User: An arginine stands out from a strand at one edge of this site, on a putative sensory transduction regulator from Deinococcus hopiensis. How does a 90-residue minibinder meet that surface?

The target is: MPSPNLPSVSKRSEQTVSNRPARSMASWTTLPFFLVTLSSASAGGAGGPAVTAPPTQVLAATPATVAKVFGTAGYRVTVSPASGNEDLSFTLVAGKYELGMWFSGCAGQGIDDACLRVTASIYDGPDAVKLTVEDVNRWNTHHYTHAYVLEDNTYVDSSFILRGGYTKAALLAWMQAYLDDLGDFEEEFFK

The starting binder is: MELKASAASEDGKGVQIWQDEVDGEKFYFIAKWEPGESADDAPAIYVVPEELKKFFPGKTIEDLLEMDDEKLLEVASEIYDLIEEESKAN

Co-folded model of the target and the binder:
């Protein structure tokens, strides 16, 4: 029985989750946080390829420079342009993690517009270990990332200030520290 | 960010190559959309030069800018899909 080869609407640009935190944060793609493996020591991206910009050169505070820094360091960067009520966002693949990233305090919604801050976020899906408010409070008292529970999902977020300019070394160190914390979070709660 | 190339098929799928520049260094994104989707909403994937060499030895993203629309649509779409699949496989 041959399948009909019908033309169908494919909504590649449509986000897969409707409960994104759009009200106070930039729009971004929500992806499941899987505890699939076990090589938790691999905070992805660690030891990535050499970057071309000098580590201490001050870069413009824009999504474009952030994309270039991460892209040349070996992270997979996908840019979702601003559309309707959704702000510019990135998806960043760092080893086994797929992160949502958004920018805030921006002069506009273009990739070259200056922004105050970039935020990285990941969450565990509804079938993962349920954390209590006490669990997340304990994490938050001992770490520089922040965990929270929203609509039965647990999120782990971190932000980096871009305004005033930033160095490649600082941005990459921030991402490595965030990924290290994700590994520690998994070790503590998802064994 | 500057649009450098664009191609679409009769059924409405398309690709675009975008360029930006930081400190004199150019870098590129490929955006792709399916029939019925808007180019304005299309996600754009950063092109890692090492991955391009892996899939298309001897070629650069700049080579795509000289292709006619039919070839650009085929090649850029394939590059986009390969990069996306590599990311999901890891």
């Amino acid at each position: 029985m041959p399948s009909p080869n019908l033309p169908s609407v494919s909504k590649r640009s449509e986000q897969t989750v409707s409960n994104r935190p759009a009200r106070s944060m930039a729009s971004w793609t929500t992806l499941p946080f899987f505890l699939v493996t076990l090589s938790s020591a691999s905070a992805g991206g660690a030891g990535g390829p050499a970057v071309t910009a000098p580590p201490t050169q001050v870069l413009a505070a824009t999504p474009a420079t952030v994309a270039k820094v991460f892209g040349t360091a070996g992270y997979r960067v996908t840019v979702s342009p601003a559309s309707g009520n959704e702000d510019l966002s990135f998806t960043l693949v760092a080893g086994k993690y797929e992160l949502g990233m958004w920018f805030s305090g921006c002069a506009g919604q273009g990739i070259d517009d200056a922004c105050l801050r970039v935020t990285a976020s990941i969450y565990d899906g509804p079938d993962a270990v349920k954390l209590t408010v006490e669990d997340v409070n304990r994490w938050n008292t001992h770490h520089y990332t922040h965990a929270y529970v929203l609509e039965d999902n647990t999120y782990v977020d971190s932000s980096f200030i871009l305004r005033g300019g930033y160095t490649k070394a600082a941005l990459l160190a921030w991402m490595q520290a965030y990924l290290d914390d994700l590994g520690d979070f998994e070790e503590e709660f998802f064994k | 960010m500057e649009l450098k190339a664009s191609a679409a098929s009769e059924d409405g799928k398309g690709v675009q190559i975008w360029q930006d520049e930081v400190d004199g260094e150019k870098f590129y994104f490929i955006a792709k959309w399916e029939p019925g989707e808007s180019a304005d909403d299309a996600p754009a994937i950063y092109v890692v030069p090492e991955e391009l060499k892996k899939f298309f030895p001897g070629k650069t993203i700049e080579d795509l800018l000289e292709m006619d629309d039919e070839k650009l649509l085929e090649v850029a779409s394939e590059i986009y899909d390969l990069i996306e699949e590599e990311s999901k496989a890891n």

Model: Its fourth strand pairs with the target's backbone at Val77 and Val79, beside that arginine, Arg76. The binder's Phe27, Phe29 and Tyr46 cover a target helix bearing Ala64, Ala67 and Lys68. All structures and outcomes here are computed predictions, so real binding may differ.

User: What does F29Y+E84A do to this binder?

Model: It is predicted to be severely harmful, and no reliable bound arrangement emerges. Phe29, on the third strand, sits among the target's Ala67, Val79 and Ile111, while Glu84 has no lasting contact. A hydroxyl may be costly in that nonpolar patch, though neither substitution is tested alone.

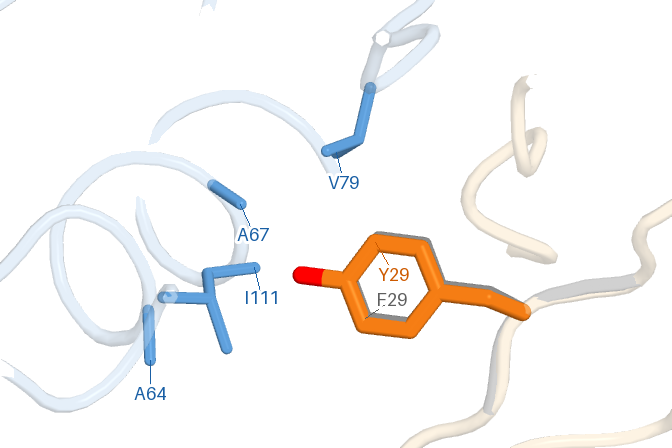
F29Y is overlaid on the earlier complex near target Ala67, Val79 and Ile111, with the old side chain gray, the new one orange and target residues blue. Here and below, any dashes link polar atoms that lie close in one sampled model; the description keeps to bonds found in a majority of the models.

User: And P35I, in a loop?

Model: The prediction is strongly deleterious, with the binder's placement uncertain. Pro35 has no persistent target contact, so the interface offers no explanation. Proline's rigidity may help shape the loop.

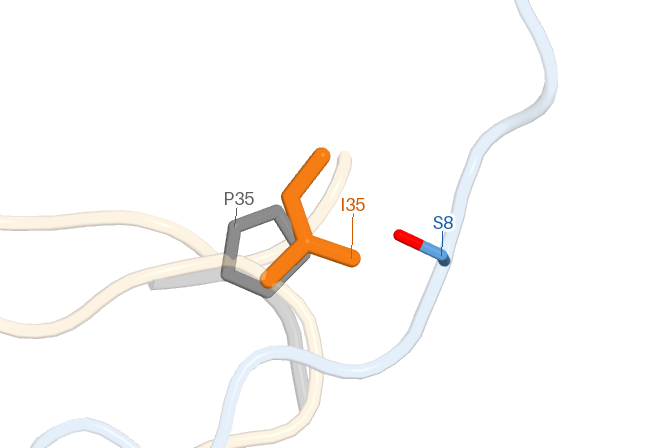
P35I is overlaid on the earlier complex near target Ser8.

User: How about S6E+Y46F?

Model: This mutant is predicted to be beneficial and becomes the current lead. Phe46 keeps tyrosine's contacts with target Ala67, Lys68, Gly71 and Val77, and adds Thr72. Shedding the hydroxyl may let the ring settle against the helix. Position 6 stays off the interface, but could contribute indirectly.

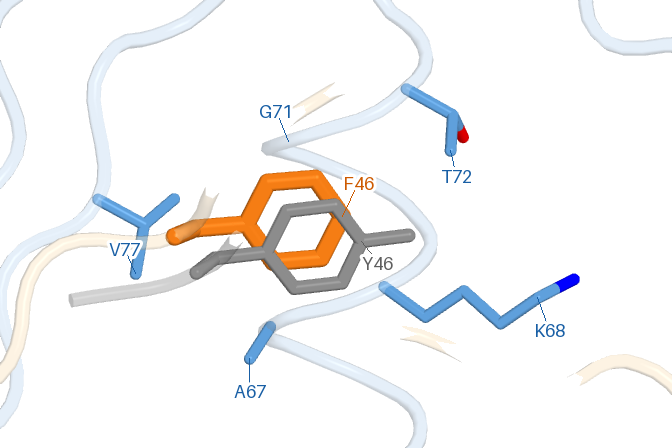
Y46F is shown with target Ala67, Lys68, Gly71, Thr72 and Val77.

User: What happens with E25K+E86T?

Model: Together they are predicted to be very harmful, leaving no dependable model of the complex. In the current lead, Glu25 forms a salt bridge with target Lys68, and Glu86 makes no regular contact. Setting one lysine against another is the likely problem.

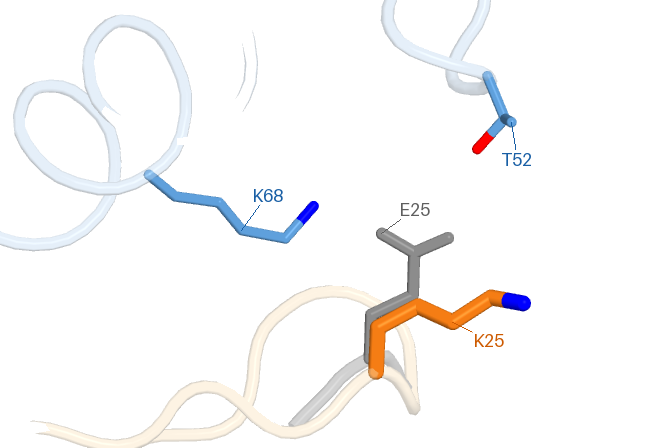
E25K is overlaid on the earlier complex near target Thr52 and Lys68.

User: What about D20E+A42L?

Model: A strongly deleterious effect is predicted, and the docking becomes uncertain. Asp20 already lies near the target's negative Asp112, and Ala42 grazes target Val79 and Pro81. A longer acid might increase repulsion, or leucine might crowd the loop.

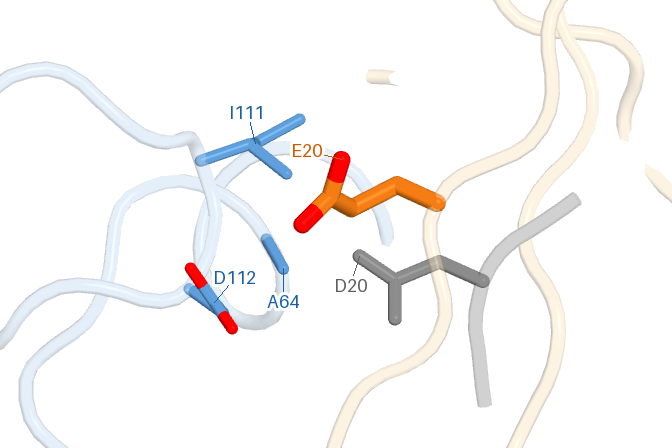
D20E is shown with target Ala64, Ile111 and Asp112.

User: And D41F+E51V?

Model: This pair is predicted to be highly harmful, with no trustworthy placement. In the current lead, Asp41 hydrogen-bonds to target Ser83, and Glu51, on the first helix, forms a salt bridge with target Arg76. Nonpolar side chains can do neither, and either loss could matter.

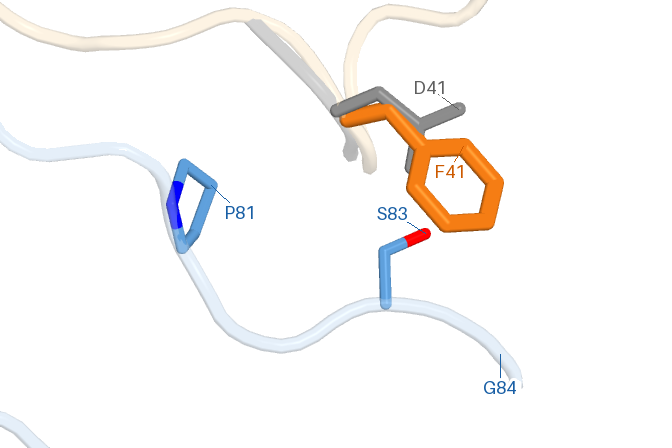
D41F is overlaid on the earlier complex near target Pro81, Ser83 and Gly84.

User: How does V22P+D23T fare?

Model: It is predicted to be severely deleterious, and the bound position is unresolved. Val22 rests against target Thr65, and the adjoining loop's Asp23 hydrogen-bonds to target Gln57. Proline lacks a backbone NH and may distort the second strand, while threonine may miss the glutamine.

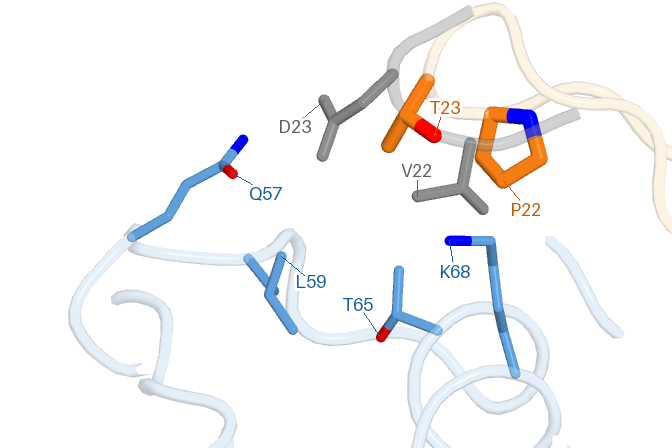
V22P+D23T is overlaid on the earlier complex near target Gln57, Leu59, Thr65 and Lys68.

User: What comes of D41K+A44Y?

Model: The combination is predicted to be helpful and takes over as the current lead. Tyr44 keeps alanine's backbone bond to target Val79 and adds side-chain contact with Val79 and Pro81. Lys41 lies against target Ser83, replacing aspartate's hydrogen bond. Covering more nonpolar surface beside the paired strands is a plausible source of the gain.

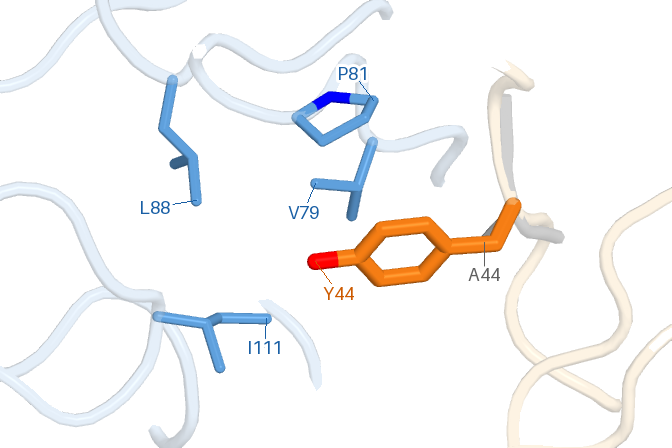
A44Y is shown with target Val79, Pro81, Leu88 and Ile111.

User: And Y44A+E50A?

Model: That mutant is predicted to be harmful. Ala44 holds the backbone bond but gives up the packing with target Val79 and Pro81. Position 50 has no stable contact either way, so the lost ring is the likelier cause.

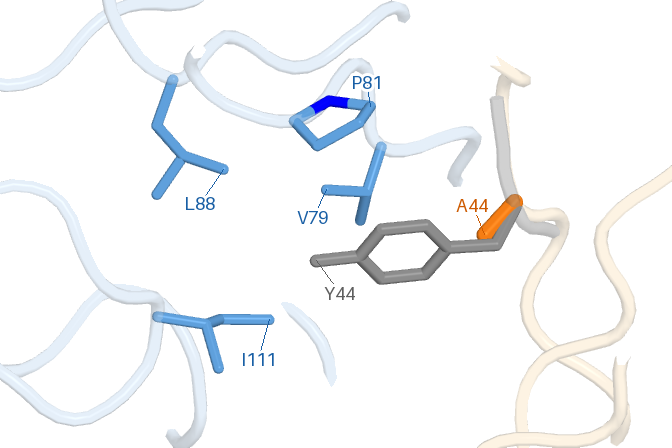
Y44A is shown with target Val79, Pro81, Leu88 and Ile111.

User: What does M1G+K41N do?

Model: It is predicted to be deleterious by a wide margin. Gly1 retains the backbone bond to target Asp112 but loses methionine's contact with Ile111. Asn41 hydrogen-bonds to target Ser83, where lysine simply rests against it. Uncovering the isoleucine may outweigh that bond, although the effects cannot be separated.

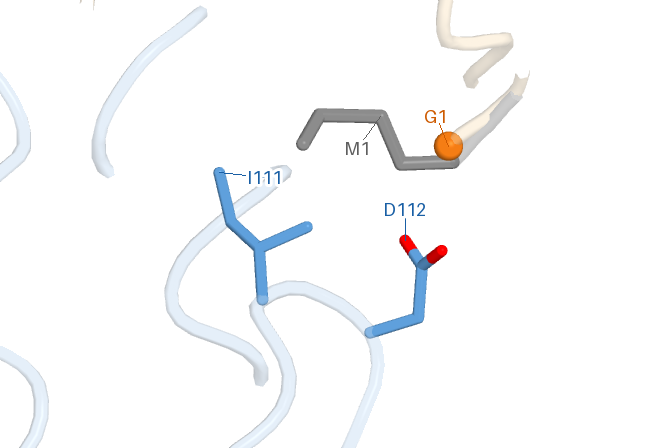
M1G is shown with target Ile111 and Asp112.

User: How about V48T?

Model: This substitution is predicted to be neutral, and the current lead keeps valine. Both side chains only brush target Gly71 from a loop. Their similar shape and marginal position probably explain the tolerance.

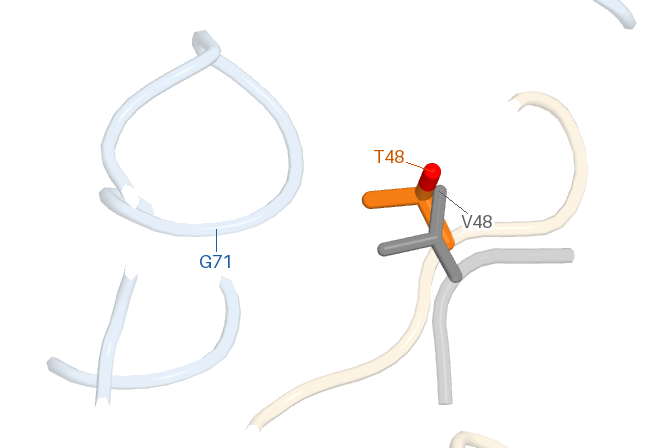
V48T is shown with target Gly71.

User: What about F27W+K41L?

Model: The predicted effect is very harmful. Trp27 still meets target Lys68 but exchanges Ala64 for Thr72, while Leu41 only skims target Pro81 and Ser83. The binder's Glu25 also loses its packing against Lys68, and Phe29 its contact with Ala67. The larger ring may unsettle its neighbors, though leucine could share the blame.

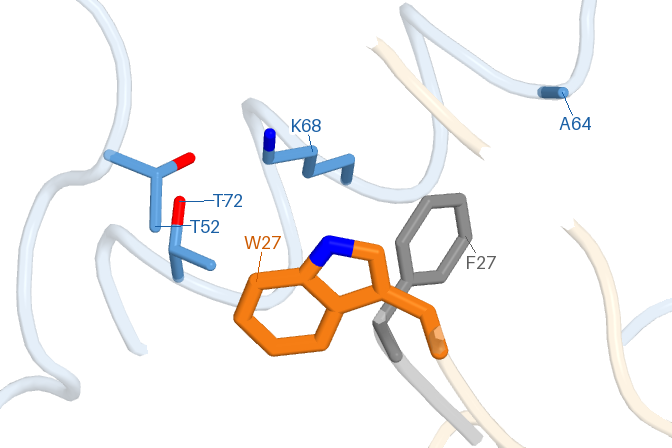
F27W is shown with target Thr52, Ala64, Lys68 and Thr72.

User: And E51D?

Model: It is predicted to be beneficial, giving a new current lead. Glu51 no longer holds a consistent contact in the preceding lead, whereas Asp51 forms a salt bridge with target Arg76. The binder repositions, and that arginine gains a salt bridge from Glu86 and a hydrogen bond from Phe46's backbone. The shorter acid seems to suit an arrangement that surrounds the arginine with partners.

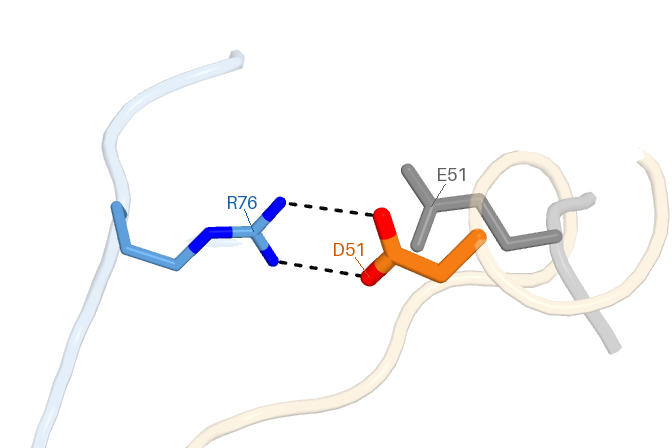
E51D is shown with target Arg76.

User: What happens with Y44L?

Model: Leucine is predicted to be harmless, with no clear gain, so tyrosine stays. The binder moves, but Leu44 preserves the backbone bond and packing with target Val79. It also reaches Pro81, which Tyr44 no longer does in the current lead. Nonpolar bulk appears sufficient here, aromatic or not.

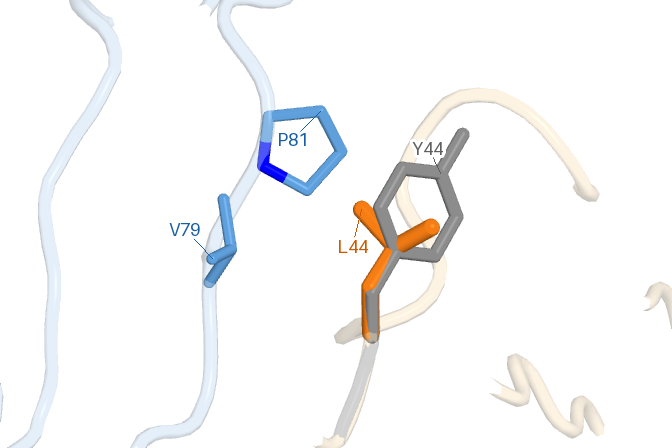
Y44L is shown near target Val79 and Pro81, with the old binder overlaid on the new arrangement.

User: And E25V+Y44L?

Model: This mutant is predicted to be strongly deleterious. The binder shifts, and Leu44 again meets target Val79 and Pro81. Val25 still touches target Lys68 but cannot form glutamate's salt bridge. Because Y44L alone is neutral, the loss points to E25V and suggests that the charge matters.

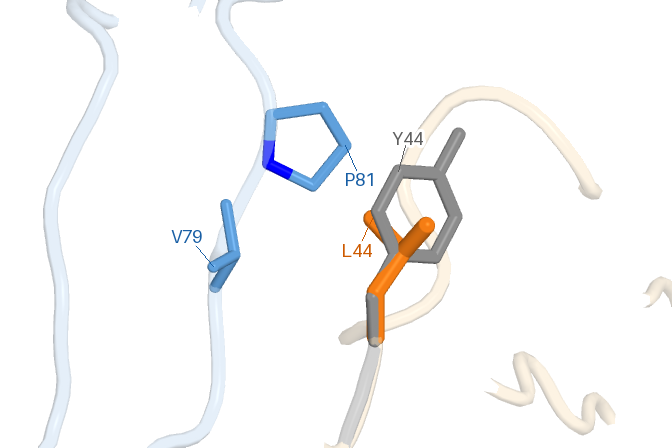
Y44L is shown beside target Val79 and Pro81, with the old binder superimposed on the new arrangement.

User: What does V22Q+V48Y do?

Model: It is predicted to be harmful and is not carried forward. Val22 touches target Thr65 and Lys68, whereas Gln22 keeps only Thr65. Tyr48 reaches target Thr72, where valine grazes Gly71. The binder is displaced, and Phe46's backbone loses its bond to target Arg76. Either larger side chain could be responsible.

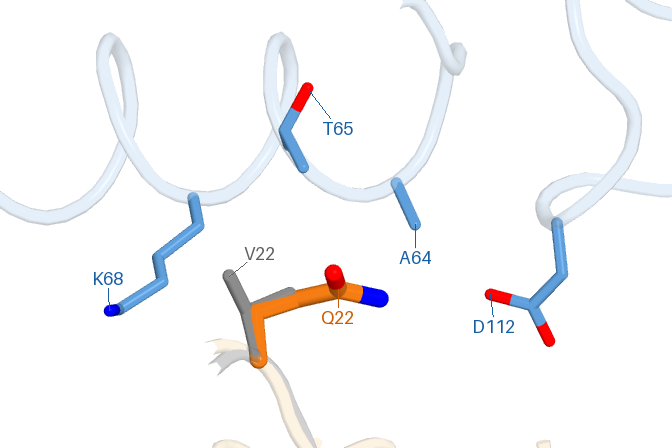
V22Q is shown near target Ala64, Thr65, Lys68 and Asp112, with the old binder overlaid on the new arrangement.

User: Which design comes out best?

Model: The one carrying S6E+D41K+A44Y+Y46F+E51D. It is predicted to be far better than the starting binder, and its interface is modelled with confidence.

Its sequence is: MELKAEAASEDGKGVQIWQDEVDGEKFYFIAKWEPGESADKAPYIFVVPEDLKKFFPGKTIEDLLEMDDEKLLEVASEIYDLIEEESKAN

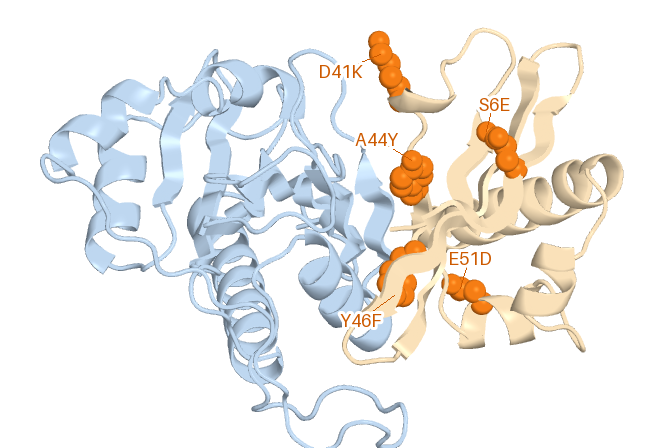
The final complex is shown with the target pale blue, the binder pale orange and the side chains that differ from the start as orange spheres.

User: So what does this target want from a binder?

Model: The predictions favor a strand that pairs with target Val77 and Val79 through binder positions 46 and 44, with tyrosine or leucine at 44. They favor phenylalanines at 27, 29 and 46 over the target helix and its nonpolar neighbors, Met1 against target Ile111, and Val22 against target Thr65 and Lys68. The target's basic residues call for acids: Glu25 for Lys68, and Asp51, supported by Glu86, for Arg76. At the rim, the best design keeps Asp23 by target Gln57 and Lys41 by target Ser83, while position 48 accepts valine or threonine.

The clearest things to avoid are removing the charge at 25 and replacing Pro35 with isoleucine. Paired substitutions also argue, less directly, against enlarging the ring at 27, adding a hydroxyl at 29, placing proline at 22, or trimming the side chains at 1 and 44.